Client: The target is a GAF domain-containing protein from Rhizocola hellebori.

Target sequence: MSARQLVEADGATFVALDGEKCFYADEDSISPLWKGERFPVEHCIGGWAMTHQQTAVVPDIRLDDRITQSFYARTFVRSLVMVPIDVPAPVSAVGVYWSRVRRATDEEVTRLIRLAEAAGQALHRIAPPREGS

Starting nanobody, numbered sequentially: QVQLVESGGGLVQAGGSLRLSCAASRSSISPYAIGWYRQAPGKQRELVADIYTNGNTNYADSVKGRFTIARDNAKNTAYLQMNSLKPEDTAVYYCNAIRVRGGYTSLWGQGTQVTVSS

Computed backbone of the complex, before any changes:
Amino acid sequence: MSARQLVEADGATFVALDGEKCFYADEDSISPLWKGERFPVEHCIGGWAMTHQQTAVVPDIRLDDRITQSFYARTFVRSLVMVPIDVPAPVSAVGVYWSRVRRATDEEVTRLIRLAEAAGQALHRIAPPREGS
Amino acid sequence: QVQLVESGGGLVQAGGSLRLSCAASRSSISPYAIGWYRQAPGKQRELVADIYTNGNTNYADSVKGRFTIARDNAKNTAYLQMNSLKPEDTAVYYCNAIRVRGGYTSLWGQGTQVTVSS
Repeated sequence: MSARQLVEADGATFVALDGEKCFYADEDSISPLWKGERFPVEHCIGGWAMTHQQTAVVPDIRLDDRITQSFYARTFVRSLVMVPIDVPAPVSAVGVYWSRVRRATDEEVTRLIRLAEAAGQALHRIAPPREGS
Repeated sequence: QVQLVESGGGLVQAGGSLRLSCAASRSSISPYAIGWYRQAPGKQRELVADIYTNGNTNYADSVKGRFTIARDNAKNTAYLQMNSLKPEDTAVYYCNAIRVRGGYTSLWGQGTQVTVSS
């Protein structure tokens, strides 16, 4: 089950750290977002989540200081959750997006965190040696 | 931060049952989603069961119908009832707590060994 289907979102992205940029490496979305684009890590919510090692829950992008408004101006996005993938360092994140103002529920956020843990385990298998497991 | 200690592991014959406990201290588990993971030798850690703050549950396909996760917030403890155990259930079982409000926190216990003999 994809991240989008898991929380009935309108879009999902996989964001990776690439030098000092956030790289939007992949997406599954009702309309184009930022796949293939790179943004300064300090200007994107994926960068915030990775740097702070925290899940960002954004019920309304227009009211959240972490959101660079110009990146979202041409998109459907009104709310989002960004979850860092913590393996072995937070060098990637999963984002999900809705076309309406809404606060993700505790269950939805938990399901996304569990998905990110599974994704981190898959990345760990590719990148030997294993860290402290 | 909450501290987690797993117990209830041991050696059991196939077809048997065990009940794992995850006792929390230093703070309440009420704001935490609780998960049980397991890791067999040479394998990746996998999620076995989840219980959310609202009481909803989720299970890996490999354990559905055999395992039951529960929480008792008054006793500050979560449980994994494991029935109809199979040799492939042999692993170290870890309790995990995730606090979804007030910042990200993912905390792990030290694990308890479950060994299922054929």

Consultant: All structures and binding effects here are computational predictions, with no experimental measurements behind them.

Client: The binder's N54, in CDR2, hydrogen-bonds to target E107. Weaker or stronger: the binder with N54L?

Consultant: Much weaker, by prediction, with no reliable pose. Leucine cannot donate that hydrogen bond and probably makes a poor neighbor for a carboxylate.

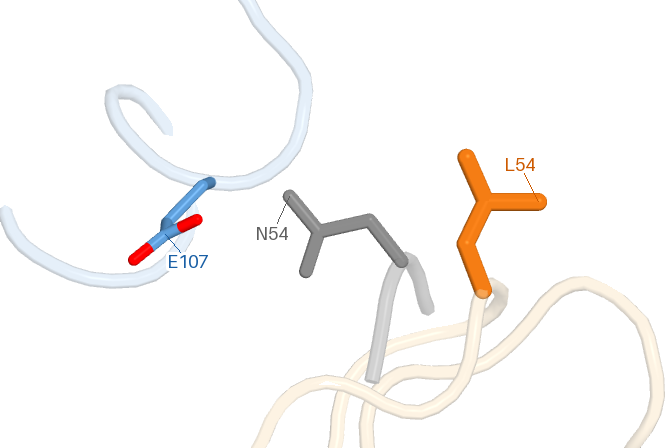
N54L near target E107, with the old side chain gray, the new one orange and target residues blue. Only one of the repeated predictions is pictured each time, with dashes for its possible hydrogen bonds; only those that persist from model to model count as bonds in the text.

Client: V100, in CDR3, rests against target D106 and V109. Does V100H reduce affinity?

Consultant: Yes, predicted affinity decreases, and the pose becomes uncertain. Histidine may be too bulky and polar for a spot that suits valine.

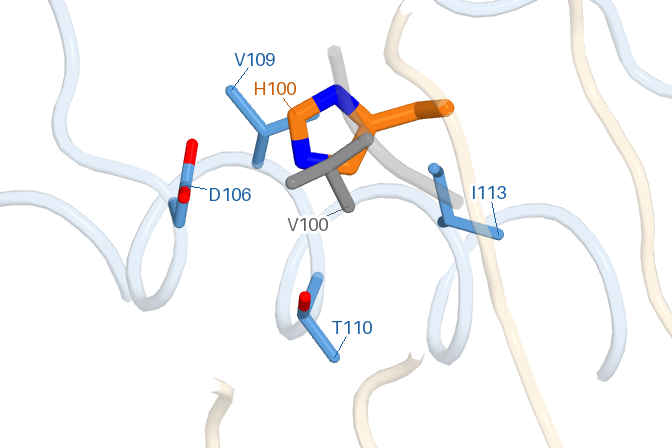
V100H with target D106, V109, T110 and I113.

Client: In CDR1, A33 sits against target T110 and G35 grazes target R114, to which CDR3's N96 hydrogen-bonds. Will A33Q/G35T/N96Y let the binder engage more strongly?

Consultant: No, far less strongly in the model, which finds no convincing placement. All three side chains grow and may crowd the target helix, but their effects cannot be separated.

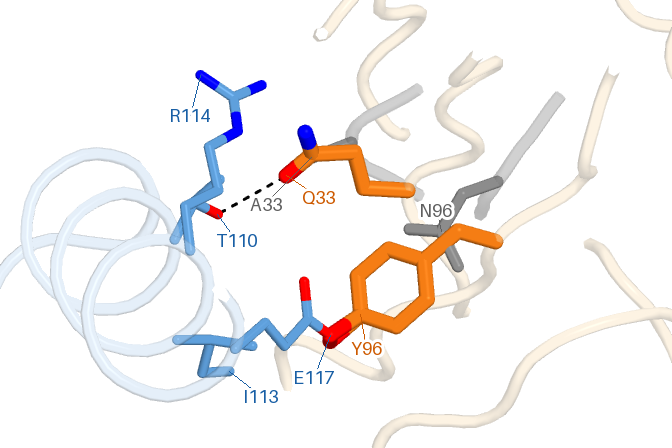
A33Q and N96Y with target T110, I113, R114 and E117.

Client: Besides A33 on target T110, I34 brushes target R114, while S106 has no steady contact. Weaker or stronger with A33S/I34M/S106E?

Consultant: Weaker, as computed, and without a dependable pose. Serine might suit T110 less than alanine, or methionine might disturb CDR1, but no edit is isolated.

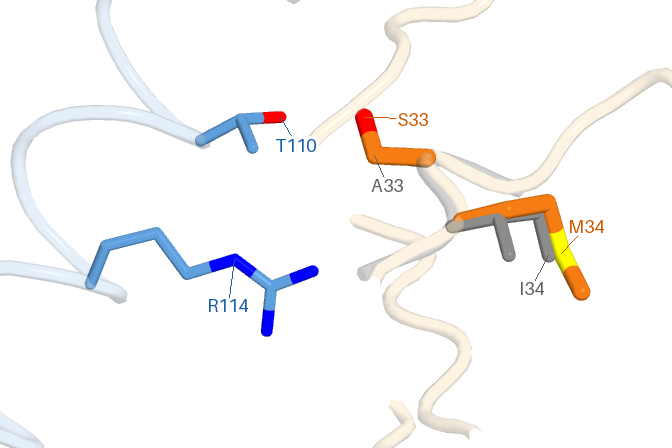
A33S and I34M, overlaid on the earlier pose, with target T110 and R114.

Client: In CDR2, D50 salt-bridges target R114, and Y52 lies against target E107, T110 and R111. CDR3's Y104 touches target Q54 and I113. Does D50N/Y52F/Y104V reduce affinity?

Consultant: Yes, predicted affinity falls sharply, and no trustworthy pose emerges. Losing the charge opposite R114 is a plausible cause, though the other edits could contribute.

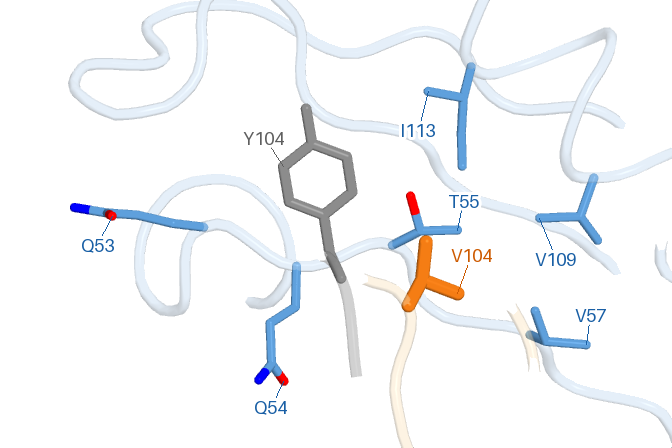
Y104V with target Q53, Q54, T55, V57, V109 and I113.

Client: Will Y104F alone, at that contact with target Q54 and I113, strengthen engagement?

Consultant: Yes, the model predicts stronger binding, making this the best design so far. F104 keeps the I113 contact and gives up Q54. The hydroxyl apparently adds little beside that hydrophobic residue.

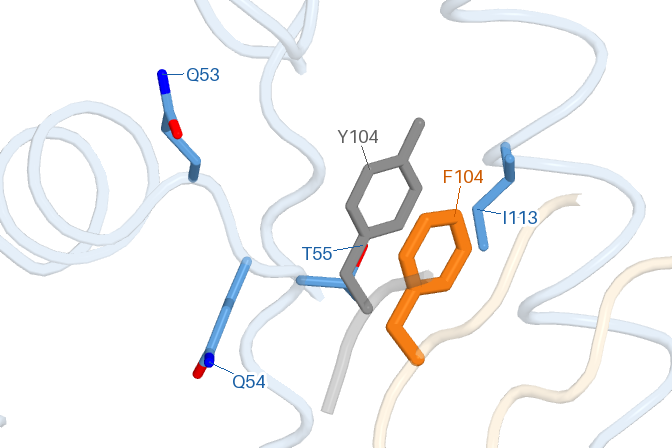
Y104F with target Q53, Q54, T55 and I113.

Client: Building on that, take Y52, the ring over target E107, T110 and R111. Weaker or stronger with Y52K?

Consultant: Much weaker in the prediction, with no settled pose. Lysine could in principle pair with E107, but it lacks the flat packing surface and may be repelled by R111.

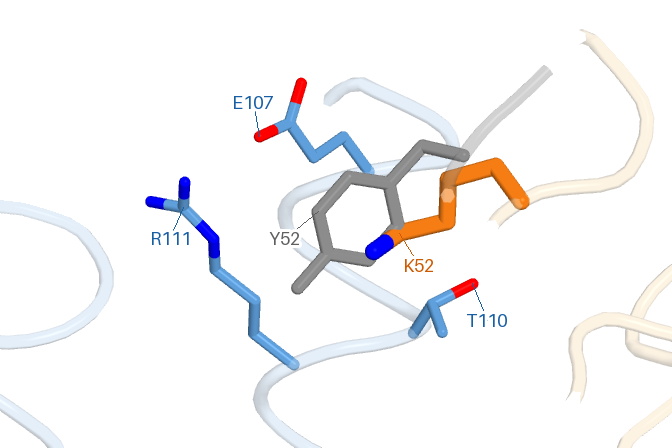
Y52K with target E107, T110 and R111.

Client: Does D50N by itself, at the salt bridge to target R114, reduce affinity?

Consultant: Yes, computed affinity drops steeply, and the placement is unreliable. Asparagine is nearly the same shape as aspartate, so the negative charge seems to be what matters.

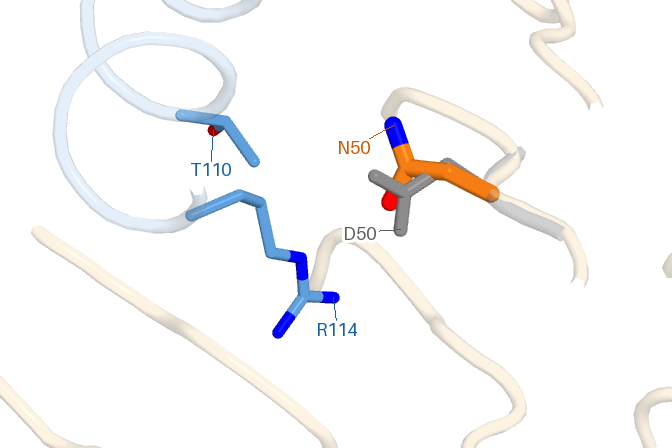
D50N, overlaid on the earlier pose, with target T110 and R114.

Client: Y52 covers target E107, T110 and R111, N58 just reaches R111, and F104 leans on target I113. Will Y52F/N58A/F104E let the binder engage more strongly?

Consultant: Yes, more strongly by prediction, and this becomes the best design so far. F52 keeps the ring's contacts, and A58 still grazes R111. E104 stays against I113 while hydrogen-bonding to target T55, including its backbone. Those bonds may help, but the gain belongs to the edits together.

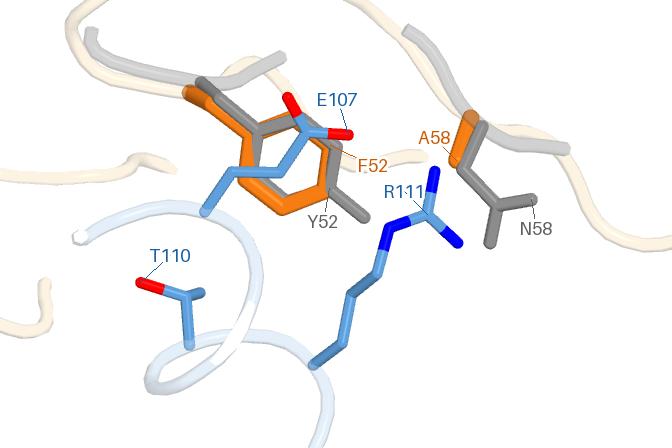
Y52F and N58A with target E107, T110 and R111.

Client: D50 still pairs with target R114. Weaker or stronger with D50S?

Consultant: Predicted to be much weaker. S50 hydrogen-bonds to R114, but the salt bridge is gone. In the framework, Y37 loses its hold on R114, and Q44 its hydrogen bond to the backbone of target Q121. Binder S106 gains one to target E117, yet neutral bonds seem a poor substitute for the charge pair.

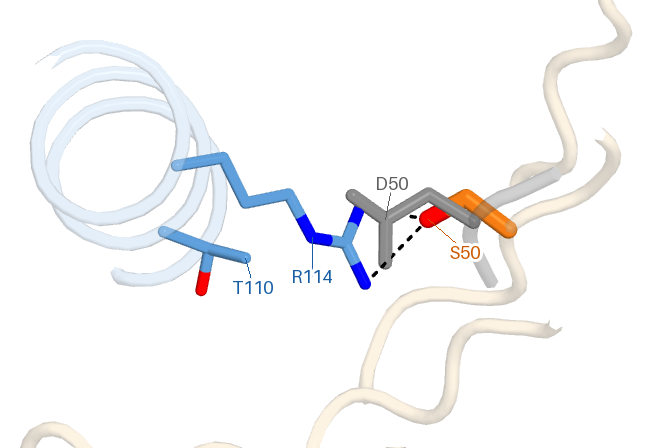
D50S with target T110 and R114.

Client: D50 holds target R114, V100 touches target V109, and E104 bonds to target T55. Does D50V/V100Q/E104N reduce affinity?

Consultant: Yes, modelled affinity decreases greatly, leaving no credible pose. Given the single edits at position 50, losing aspartate could be enough, so this says little about the other two.

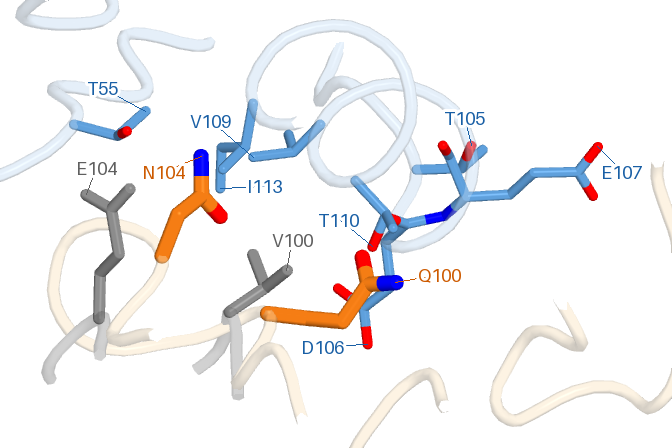
V100Q and E104N, overlaid on the earlier pose, with target T55, D106, V109, I113 and nearby residues.

Client: F52 now spans target E107, T110 and R111. Will F52G strengthen engagement?

Consultant: No, expected binding is far weaker, and the model cannot place the binder with confidence. Removing the ring probably leaves a gap against the helix.

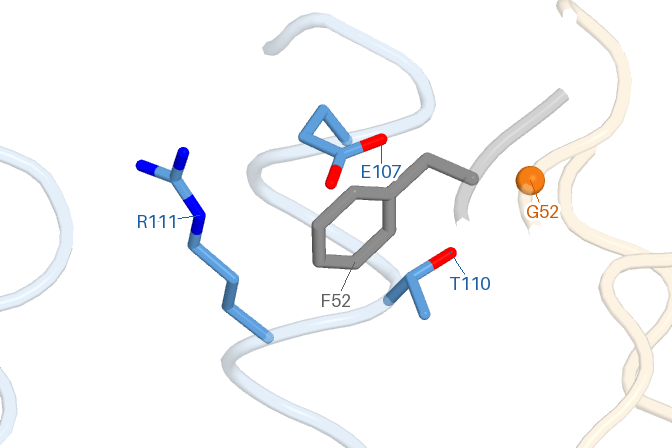
F52G with target E107, T110 and R111.

Client: At the same contact, weaker or stronger with F52R?

Consultant: Much weaker, as predicted, with the pose in doubt. Like lysine, arginine offers length and positive charge, which apparently cannot replace an aromatic ring beside target R111.

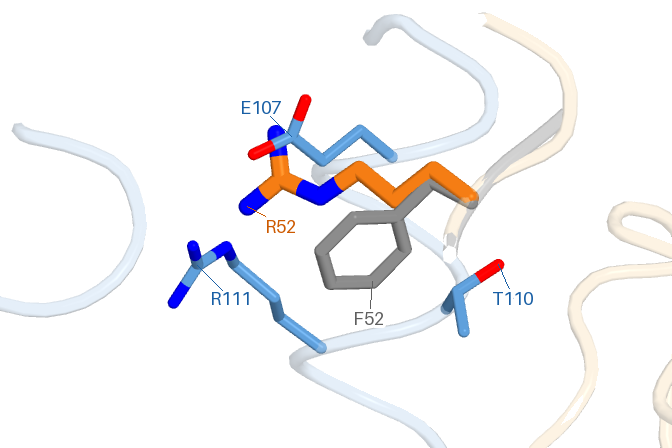
F52R, overlaid on the earlier pose, with target E107, T110 and R111.

Client: Does D50K, replacing the aspartate paired with target R114, reduce affinity?

Consultant: Yes, predicted affinity falls a long way, and no firm pose remains. Reversing the charge likely turns attraction into repulsion.

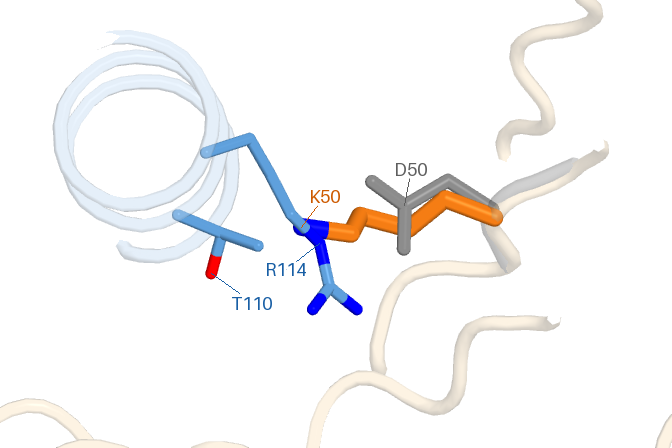
D50K, overlaid on the earlier pose, with target T110 and R114.

Client: The binder's T105, in CDR3, has no steady target contact. Will T105E let it engage more strongly?

Consultant: Yes, more strongly in the model, so this is now the best design so far. E105 has no steady contact either, and binder Y37 loses its hydrogen bond to target R114. The contacts don't explain the gain.

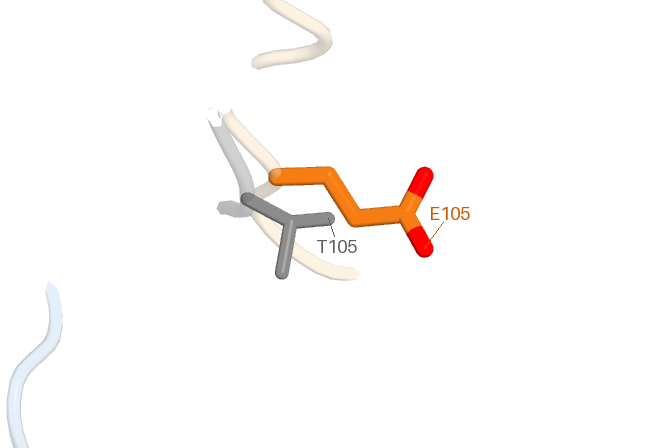
T105E, with no target residue close enough to draw.

Client: Back to F52, on target E107, T110 and R111. Weaker or stronger with F52L?

Consultant: Much weaker, by computation. L52 touches E107 and T110 but misses R111. Binder A33 also loses target T110, and binder N54 its bond to E107. Hydrophobicity alone seems insufficient, and the broader ring may also keep its neighbors seated.

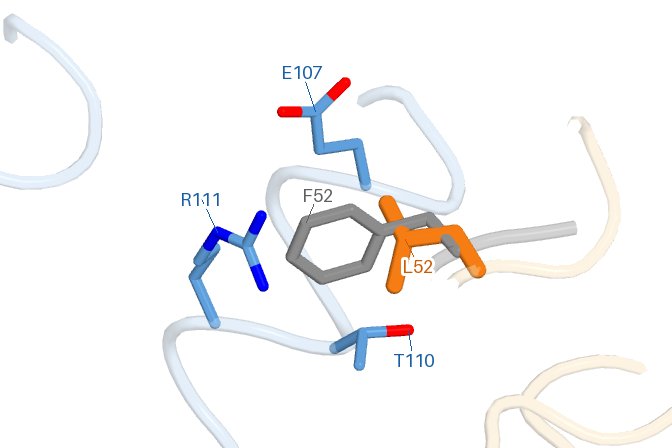
F52L with target E107, T110 and R111.

Client: G35 skims target R114, F52 has its usual helix contacts, and CDR3's I98 nestles against target T110, I113 and R114. Does G35T/F52L/I98R reduce affinity?

Consultant: Yes, predicted affinity decreases heavily, with no dependable placement. F52L is already costly alone. Arginine beside R114 may add repulsion, but that is not isolated here.

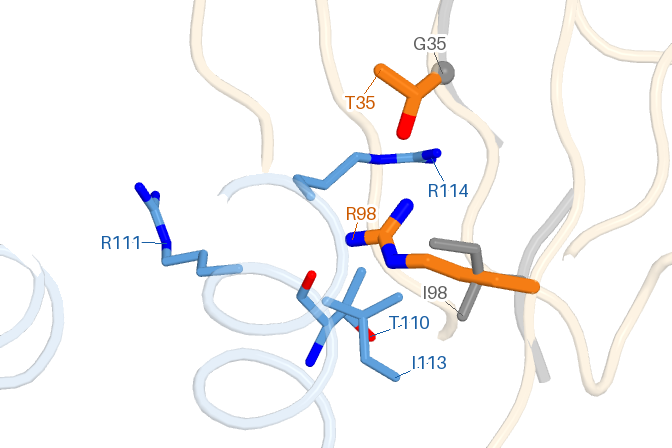
I98R and G35T, overlaid on the earlier pose, with target T110, R111, I113 and R114.

Client: I34 brushes target R114, V100 rests on target D106 and V109, and R101 salt-bridges D106 while lying near the like charge of target R103. Will I34F/V100G/R101Y strengthen engagement?

Consultant: No, modelled binding is far weaker. F34 and G100 make only glancing contacts. Y101 lies against target V57, D106 and V109 and hydrogen-bonds to the backbone of target A104, but the salt bridge disappears, as do binder E104's bonds to target T55. Together, these losses probably outweigh the new contacts and the relief from R103.

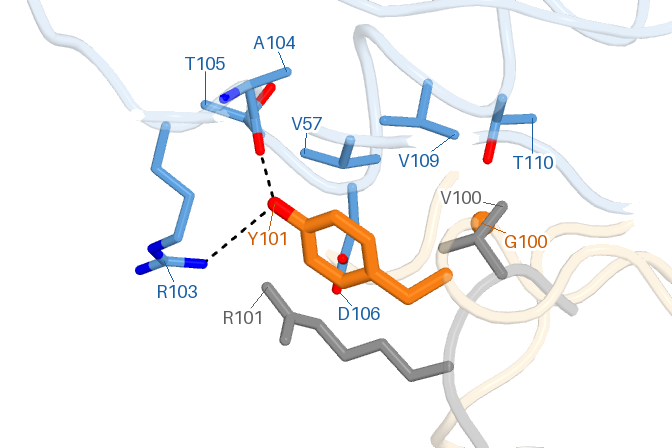
R101Y and V100G with target V57, R103, A104, D106, V109 and nearby residues.

Client: Which design is best overall?

Consultant: The one carrying Y52F/N58A/Y104E/T105E. It is predicted to bind far better than the start, with a confidently modelled interface.

Final sequence: QVQLVESGGGLVQAGGSLRLSCAASRSSISPYAIGWYRQAPGKQRELVADIFTNGNTAYADSVKGRFTIARDNAKNTAYLQMNSLKPEDTAVYYCNAIRVRGGEESLWGQGTQVTVSS

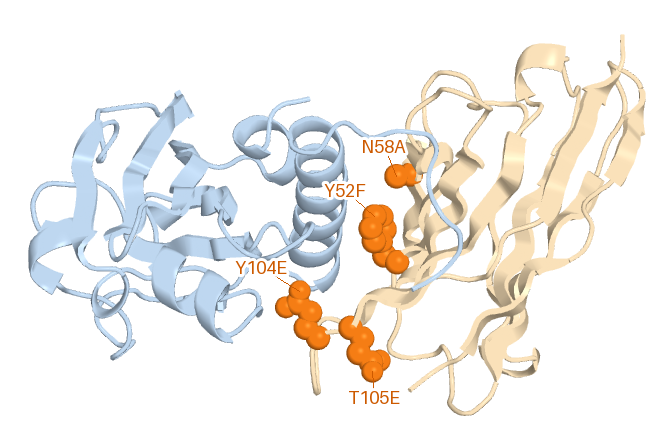
The final complex, with the target pale blue, the binder pale orange and the changed side chains as orange spheres.

Client: What does this target want from a binder?

Consultant: The predictions favor a close fit along the target helix from D106 to E117. The clearest preferences are binder D50, whose negative charge meets target R114, and an aromatic ring at binder position 52 across target E107, T110 and R111. They also favor a hydrogen-bond donor at binder position 54, facing E107.

The best design keeps small A33 and hydrophobic I98 and V100 against the helix, with N96 bonding to target R114 and R101 pairing with target D106, though most of these are only changed in combination. Glutamate at binder position 104 reaches target T55 as part of a favored set, while glutamate at 105 helps for unclear reasons.

The predictions argue against neutral or positive residues at 50, losing the ring at 52, leucine at 54 and histidine at 100, and more tentatively against added bulk around target T110 and R114.